# Fitting a nanobody to a BolA-family protein

A lone histidine stands out on the surface considered here, beside a stretch of small glycine and alanine residues. The target is a BolA/IbaG family iron-sulfur metabolism protein from Sphingomonadales, and the binder is a 122-residue nanobody.

Target: MTVAQEMETLLKGAFAPSKLEIINDSAKHSGHSGDDGSGESHFTIVIESEHFSGVSRLNRQRKINGALGDIPGQRVHALAIKASAPDE

Starting nanobody: EVQLVESGGGVVQPGGSLRLSCAASGFTIRTYLLYWYRQAAGIERELIASINDKGETVYVDSVKGRFTISRDNSENTMYLQMNSLRAEDTGLYYCASIDLSTNGPDRPRNYWGQGTLVTVSS

Co-folded model of the target and the binder:
Amino acid sequence: MTVAQEMETLLKGAFAPSKLEIINDSAKHSGHSGDDGSGESHFTIVIESEHFSGVSRLNRQRKINGALGDIPGQRVHALAIKASAPDE
Amino acid sequence: EVQLVESGGGVVQPGGSLRLSCAASGFTIRTYLLYWYRQAAGIERELIASINDKGETVYVDSVKGRFTISRDNSENTMYLQMNSLRAEDTGLYYCASIDLSTNGPDRPRNYWGQGTLVTVSS
């Protein structure tokens, strides 16, 4: 199971999202800070969920990082998070 | 002291069933995402099933229709019912938990068990 597949399963489990896209940005950062050569160091997460309705952008990021457990900072160097609620 | 303790692993024939338990102590599971990983020897771990605090479940395709995750908040325990077991289901099964209730710090509260071994062999 790749890191992206694991993140997808965790985010689906936590938030039942209406939209979810996990973009591997690691190739853009090859040979620079944070590159460990794994091809799984940098990701962008685009996620839409009713669970984010009424939740600030900061707290959406906190919920997403929480749901990903130890992946941020241990298995993935950098995550960019684009979190939205339906009807925004 | 925070612990997750898996039990219920063992040896079973193909087509058989097992029920795994994951008992939590030192915290209550009510507000947590709960999930199962498995790991066969020499292979990367695989997240196979999850259940959130609202009871919504997700399964990977390899276990859909055969495995059922459930939670009992009053017993502070999560379960995995595994039916129609196959040789490829052999591995070490871990439970894990993540707190979904926090609006606070960025550091996730993620607790893991030590694993229970499931062997499916004829």
């Amino acid at each position: 199971m790749t890191v992206a597949q694991e993140m997808e399963t965790l985010l689906k489990g936590a938030f039942a999202p209406s939209k979810l896209e996990i973009i591997n940005d690691s190739a853009k950062h090859s040979g620079h800070s944070g590159d460990d050569g794994s091809g799984e160091s940098h990701f962008t997460i685009v996620i839409e969920s009713e669970h984010f309705s009424g939740v600030s952008r900061l707290n959406r990021q906190r919920k997403i990082n929480g749901a990903l457990g130890d992946i941020p900072g241990q298995r993935v160097h950098a995550l960019a998070i684009k979190a939205s609620a339906p009807d925004e | 002291e925070v612990q997750l303790v898996e039990s219920g692993g063992g040896v079973v024939q193909p087509g058989g069933s097992l029920r795994l338990s994951c008992a939590a102590s030192g915290f209550t599971i009510r507000t947590y995402l709960l999930y199962w990983y498995r790991q066969a020897a020499g292979i990367e771990r695989e997240l196979i099933a999850s259940i959130n605090d609202k009871g919504e479940t997700v399964y990977v395709d390899s276990v859909k229709g055969r495995f059922t995750i459930s939670r009992d908040n009053s017993e502070n325990t999560m379960y995995l019912q595994m039916n129609s077991l196959r040789a490829e289901d052999t591995g070490l099964y871990y439970c894990a938990s993540i707190d979904l209730s926090t609006n606070g710090p960025d550091r996730p509260r993620n607790y893991w068990g030590q694993g229970t071994l499931v062997t499916v062999s004829s």

Every structure and binding effect below is a computed prediction, not a measurement. Each candidate is compared with the parent sequence, the best design so far. Numbering runs sequentially along each chain, and residues belong to the nanobody unless marked as the target's.

## CDR2 and the target backbone

N52 hydrogen-bonds to the backbone of target G13 and A14. How would N52L change the interaction?

Result: It is predicted to weaken it greatly, and no reliable pose emerges. Leucine is similar in size but lacks the amide, so the missing hydrogen bonds are the likely cause.

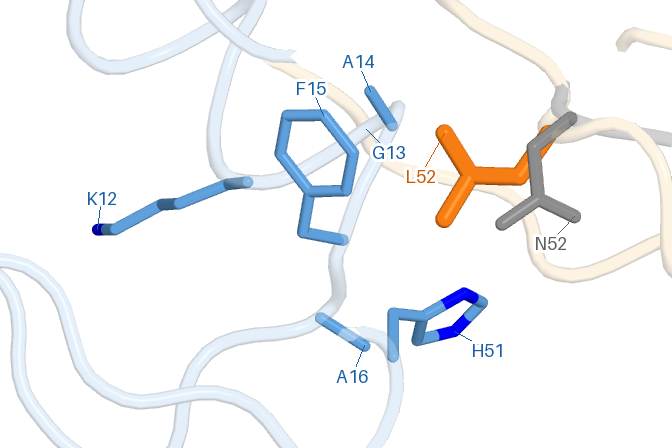
N52L laid onto the parent's pose, with the old side chain gray, the new one orange, and target residues, including G13, A14 and H51, blue. Each close-up shows one of several predicted models, with close polar atoms joined by dashes; some don't hold up in repeat predictions, and the text doesn't count them.

## Along CDR3

N103 grazes target N59, R62 and K63. Does N103D help or harm binding?

Result: Neither, in the model. Despite the positive charges nearby, aspartate finds no lasting partner.

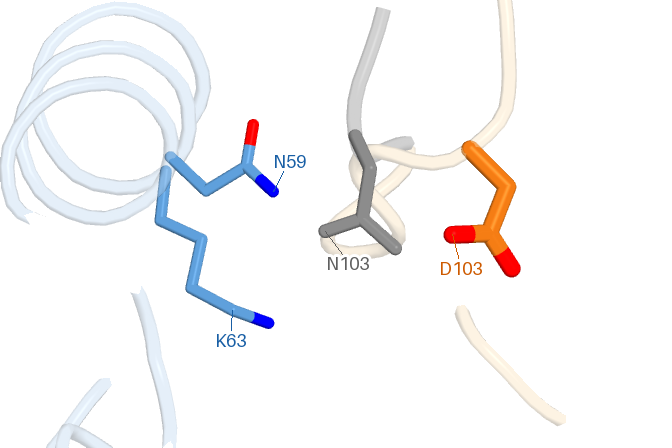
N103D beside target N59 and K63.

P108 rests against target G66 and G69. Is P108A a help, a hindrance or neither?

Result: Neither, by prediction. Alanine loses that packing, which suggests it contributes little.

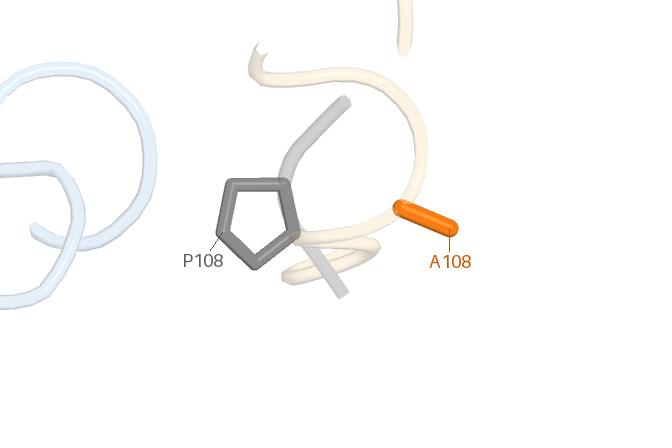
P108A, with the parent laid onto the new pose and no target residue close enough to draw.

N110 brushes target G69 and D70. What would N110H do to the interaction?

Result: Likely nothing, according to the model. Histidine only skims target G69, so this position appears peripheral.

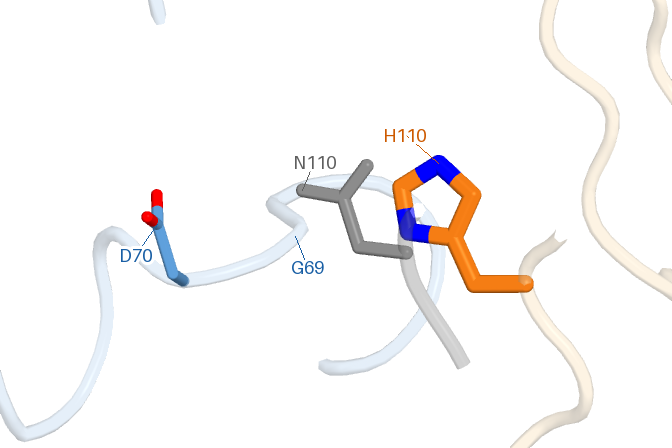
N110H near target G69 and D70.

D106 has no stable contact with the target. Does D106G help or harm?

Result: It helps predicted binding and joins the parent sequence. Glycine makes no stable contact either, and L33 loses its packing against target G13, so contacts don't explain the gain. Removing a charge or freeing the backbone may suit the loop.

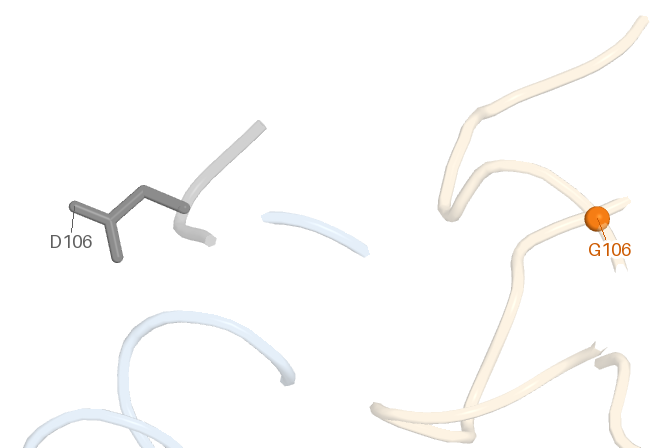
D106G, with the parent laid onto the new pose and no target residue within drawing range.

## Across CDR2 and CDR3

D53, in CDR2, lies just within reach of target H51. What is the verdict on D53E?

Result: A predicted help, and the mutation is carried forward. The longer glutamate still only grazes target H51. Elsewhere, E56 gains packing against target A16 and the G104 backbone bonds to target N59, while framework Y37 loses its hydrogen bond to target E6 and R45 its salt bridge to target D70. The benefit may come from a shift in how the nanobody sits.

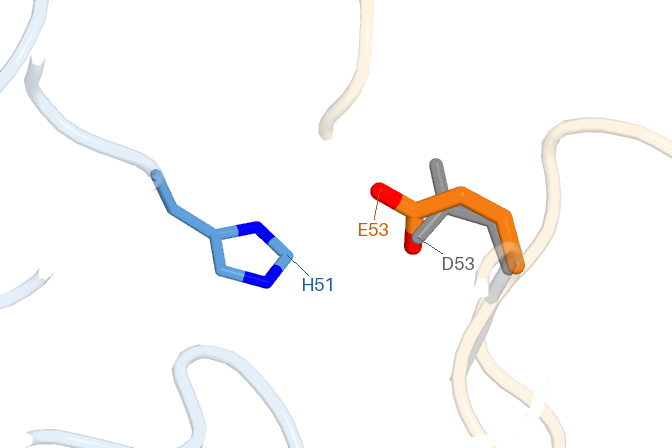
D53E beside target H51.

S101, in CDR3, lightly touches target K63. How would S101D affect binding?

Result: It is expected to weaken it sharply. Aspartate forms no steady pairing with the lysine. L100 and T102 lose backbone hydrogen bonds to target K63, and P108 replaces I98 against target G66. The larger, charged side chain probably unsettles the loop.

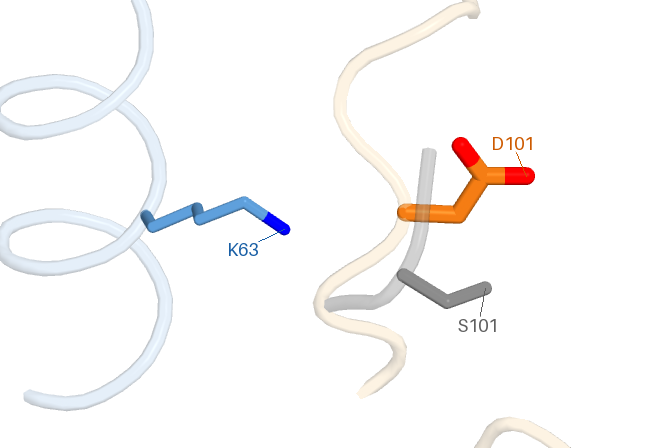
S101D near target K63.

The backbone of G104 hydrogen-bonds to target N59. Is G104Y helpful or harmful?

Result: Neither, as computed. Tyrosine merely brushes target R62. The bond to target N59 disappears, as does T102's to target K63, so both seem dispensable.

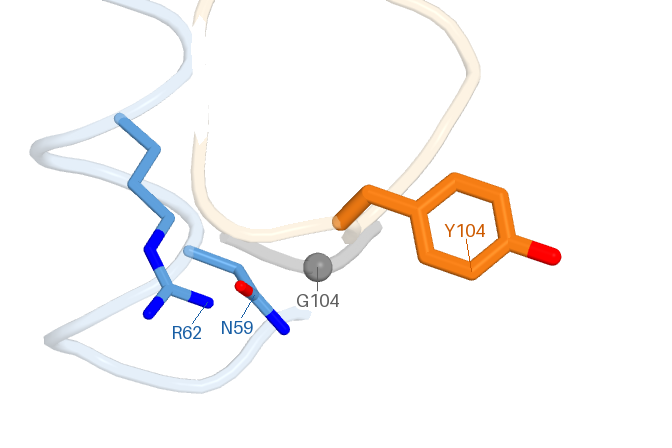
G104Y with target N59 and R62.

Back in CDR2, V58 sits against target K12 and G13. Would V58A be a help, a hindrance or neither?

Result: Neither, the model suggests. Alanine still reaches target K12, and giving up target G13 carries no evident cost.

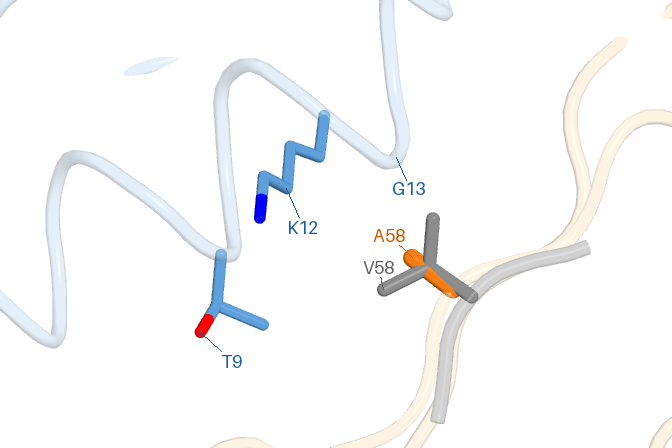
V58A facing target T9, K12 and G13.

The parent sequence still has G104, with its backbone bond to target N59. How would G104S change the interaction?

Result: Little change is predicted. Serine grazes target R62 and sheds the same bonds as tyrosine, suggesting room for very different side chains.

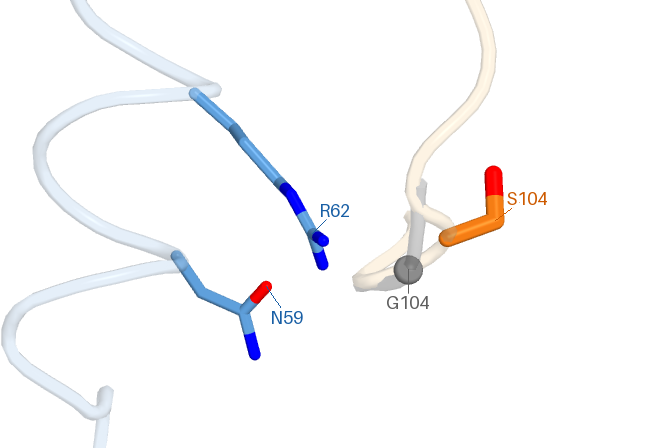
G104S with target N59 and R62.

Next door, P105 makes only glancing contact with target R62. Does P105Q help or harm?

Result: It harms modelled binding. Glutamine holds no contact, and the backbone bonds from T102 to target K63 and G104 to target N59 vanish. The position 104 candidates lose those without penalty, so the likelier cause is losing proline's restraint on the loop.

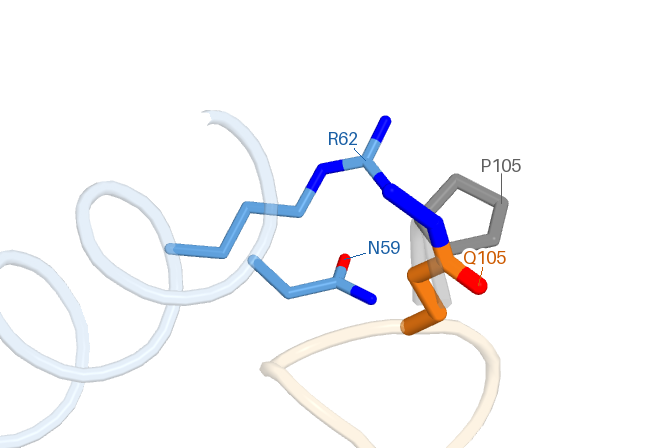
P105Q near target N59 and R62.

## CDR2 between the histidine and the first helix

E56 lies against target A16 and hydrogen-bonds to target H51. What is the verdict on E56I?

Result: A predicted hindrance. Isoleucine keeps the packing but cannot make the hydrogen bond, which E53 takes up. K54 also loses its packing against target H51, and N103 against target N59. A wholly nonpolar side chain may fit poorly here.

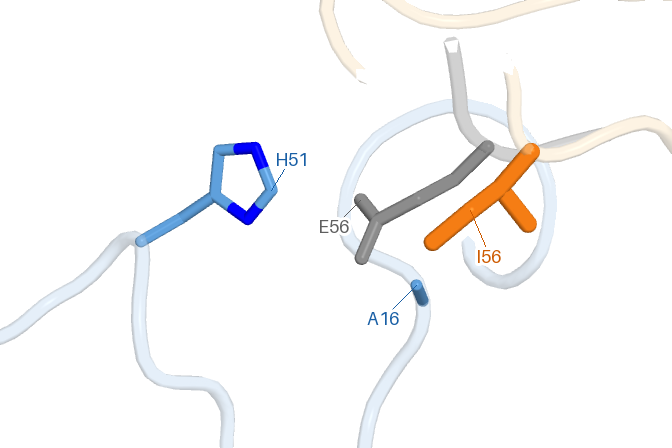
E56I beside target A16 and H51.

Starting from the same contacts with target A16 and H51, how would E56T change binding?

Result: It likely wouldn't, by prediction. Threonine also rests on target A16 while E53 bonds to target H51, but K54 and N103 keep their packing. Losing glutamate's own hydrogen bond therefore seems insufficient to explain isoleucine's penalty.

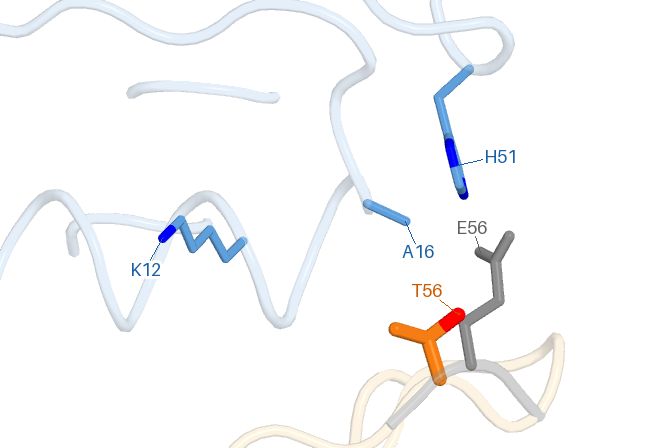
E56T with target K12, A16 and H51.

V58 covers K12 and G13 on the target's first helix. Does V58H help or harm?

Result: It helps in the model and enters the parent sequence. Histidine keeps both contacts and extends to target T9, while N52 gains a hydrogen bond to target H51. Wider coverage of the helix plausibly contributes.

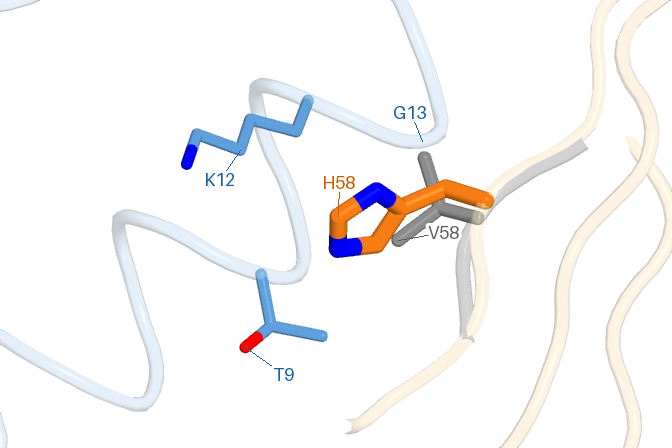
V58H facing target T9, K12 and G13.

H58 now spans target T9, K12 and G13. Is H58N a help, a hindrance or neither?

Result: Neither for predicted binding, so H58 stays. Asparagine lies against target K12 and G13 and hydrogen-bonds to the backbone of target T9. Reaching that threonine, which valine and alanine do not, may matter more than having a ring.

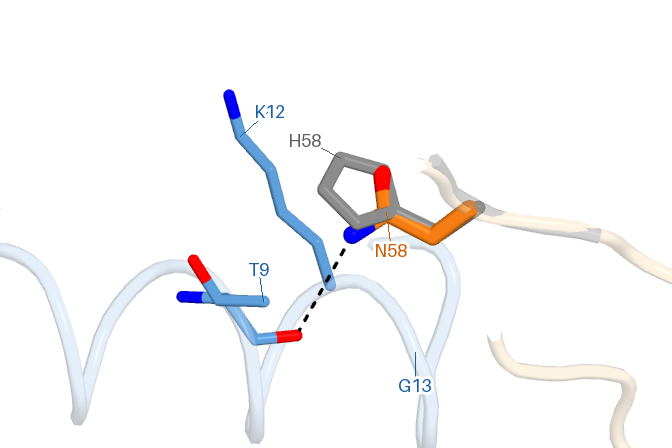
H58N facing target T9, K12 and G13.

N52 now hydrogen-bonds to target H51 and the backbone of target A14. How would N52M change the interaction?

Result: It is predicted to weaken it severely, leaving no trustworthy pose. Like leucine, methionine probably fails to replace the amide's polar interactions.

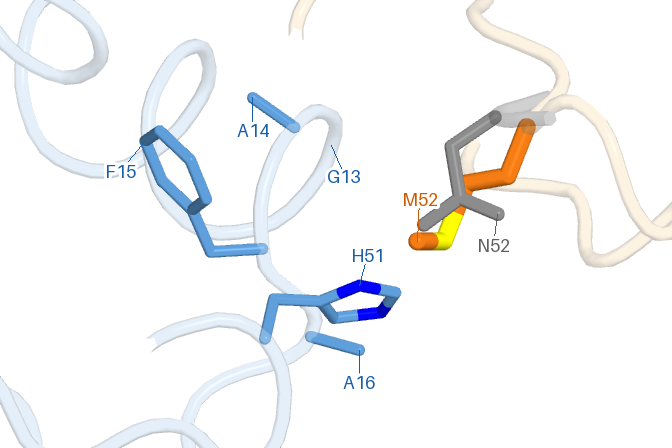
N52M among target G13, A14, F15, A16 and H51.

## The whole interface

The best design carries D53E+V58H+D106G, and its predicted binding is far better than the starting nanobody's, with a confidently modelled interface.

Final nanobody: EVQLVESGGGVVQPGGSLRLSCAASGFTIRTYLLYWYRQAAGIERELIASINEKGETHYVDSVKGRFTISRDNSENTMYLQMNSLRAEDTGLYYCASIDLSTNGPGRPRNYWGQGTLVTVSS

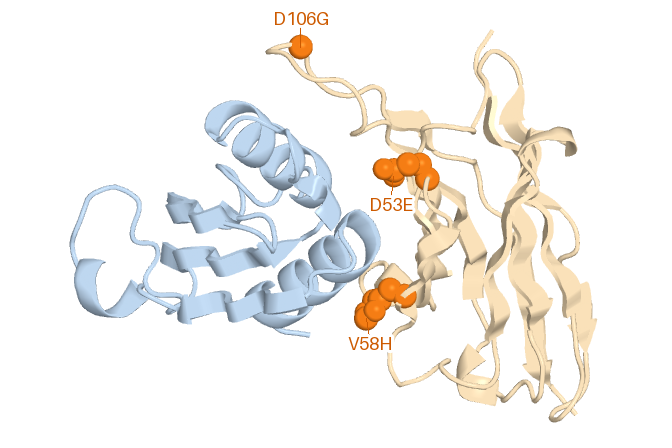
The final complex, with the target pale blue, the nanobody pale orange and the side chains that differ from the start as orange spheres.

## What this target wants

In CDR2, the predictions favor asparagine at 52, linking target H51 and the backbone of target A14. They also favor glutamate over aspartate at 53, a polar residue such as glutamate or threonine at 56, and histidine or asparagine at 58 to reach target T9.

Nonpolar side chains supply much of the remaining modelled contact: L33 on target A14, L47 on target T9 and L10, I98 on target G66, and L100 on target F15, G66 and A67. None of these is varied here, so their importance is untested.

In CDR3, loop shape seems to matter. The predictions favor serine at 101, proline at 105 and glycine at 106, while tolerating the mutations tried at 103, 104, 108 and 110.

They argue most strongly against nonpolar replacements at 52 and aspartate at 101, even with a target lysine nearby. Isoleucine at 56 and glutamine at 105 are also predicted to cost binding.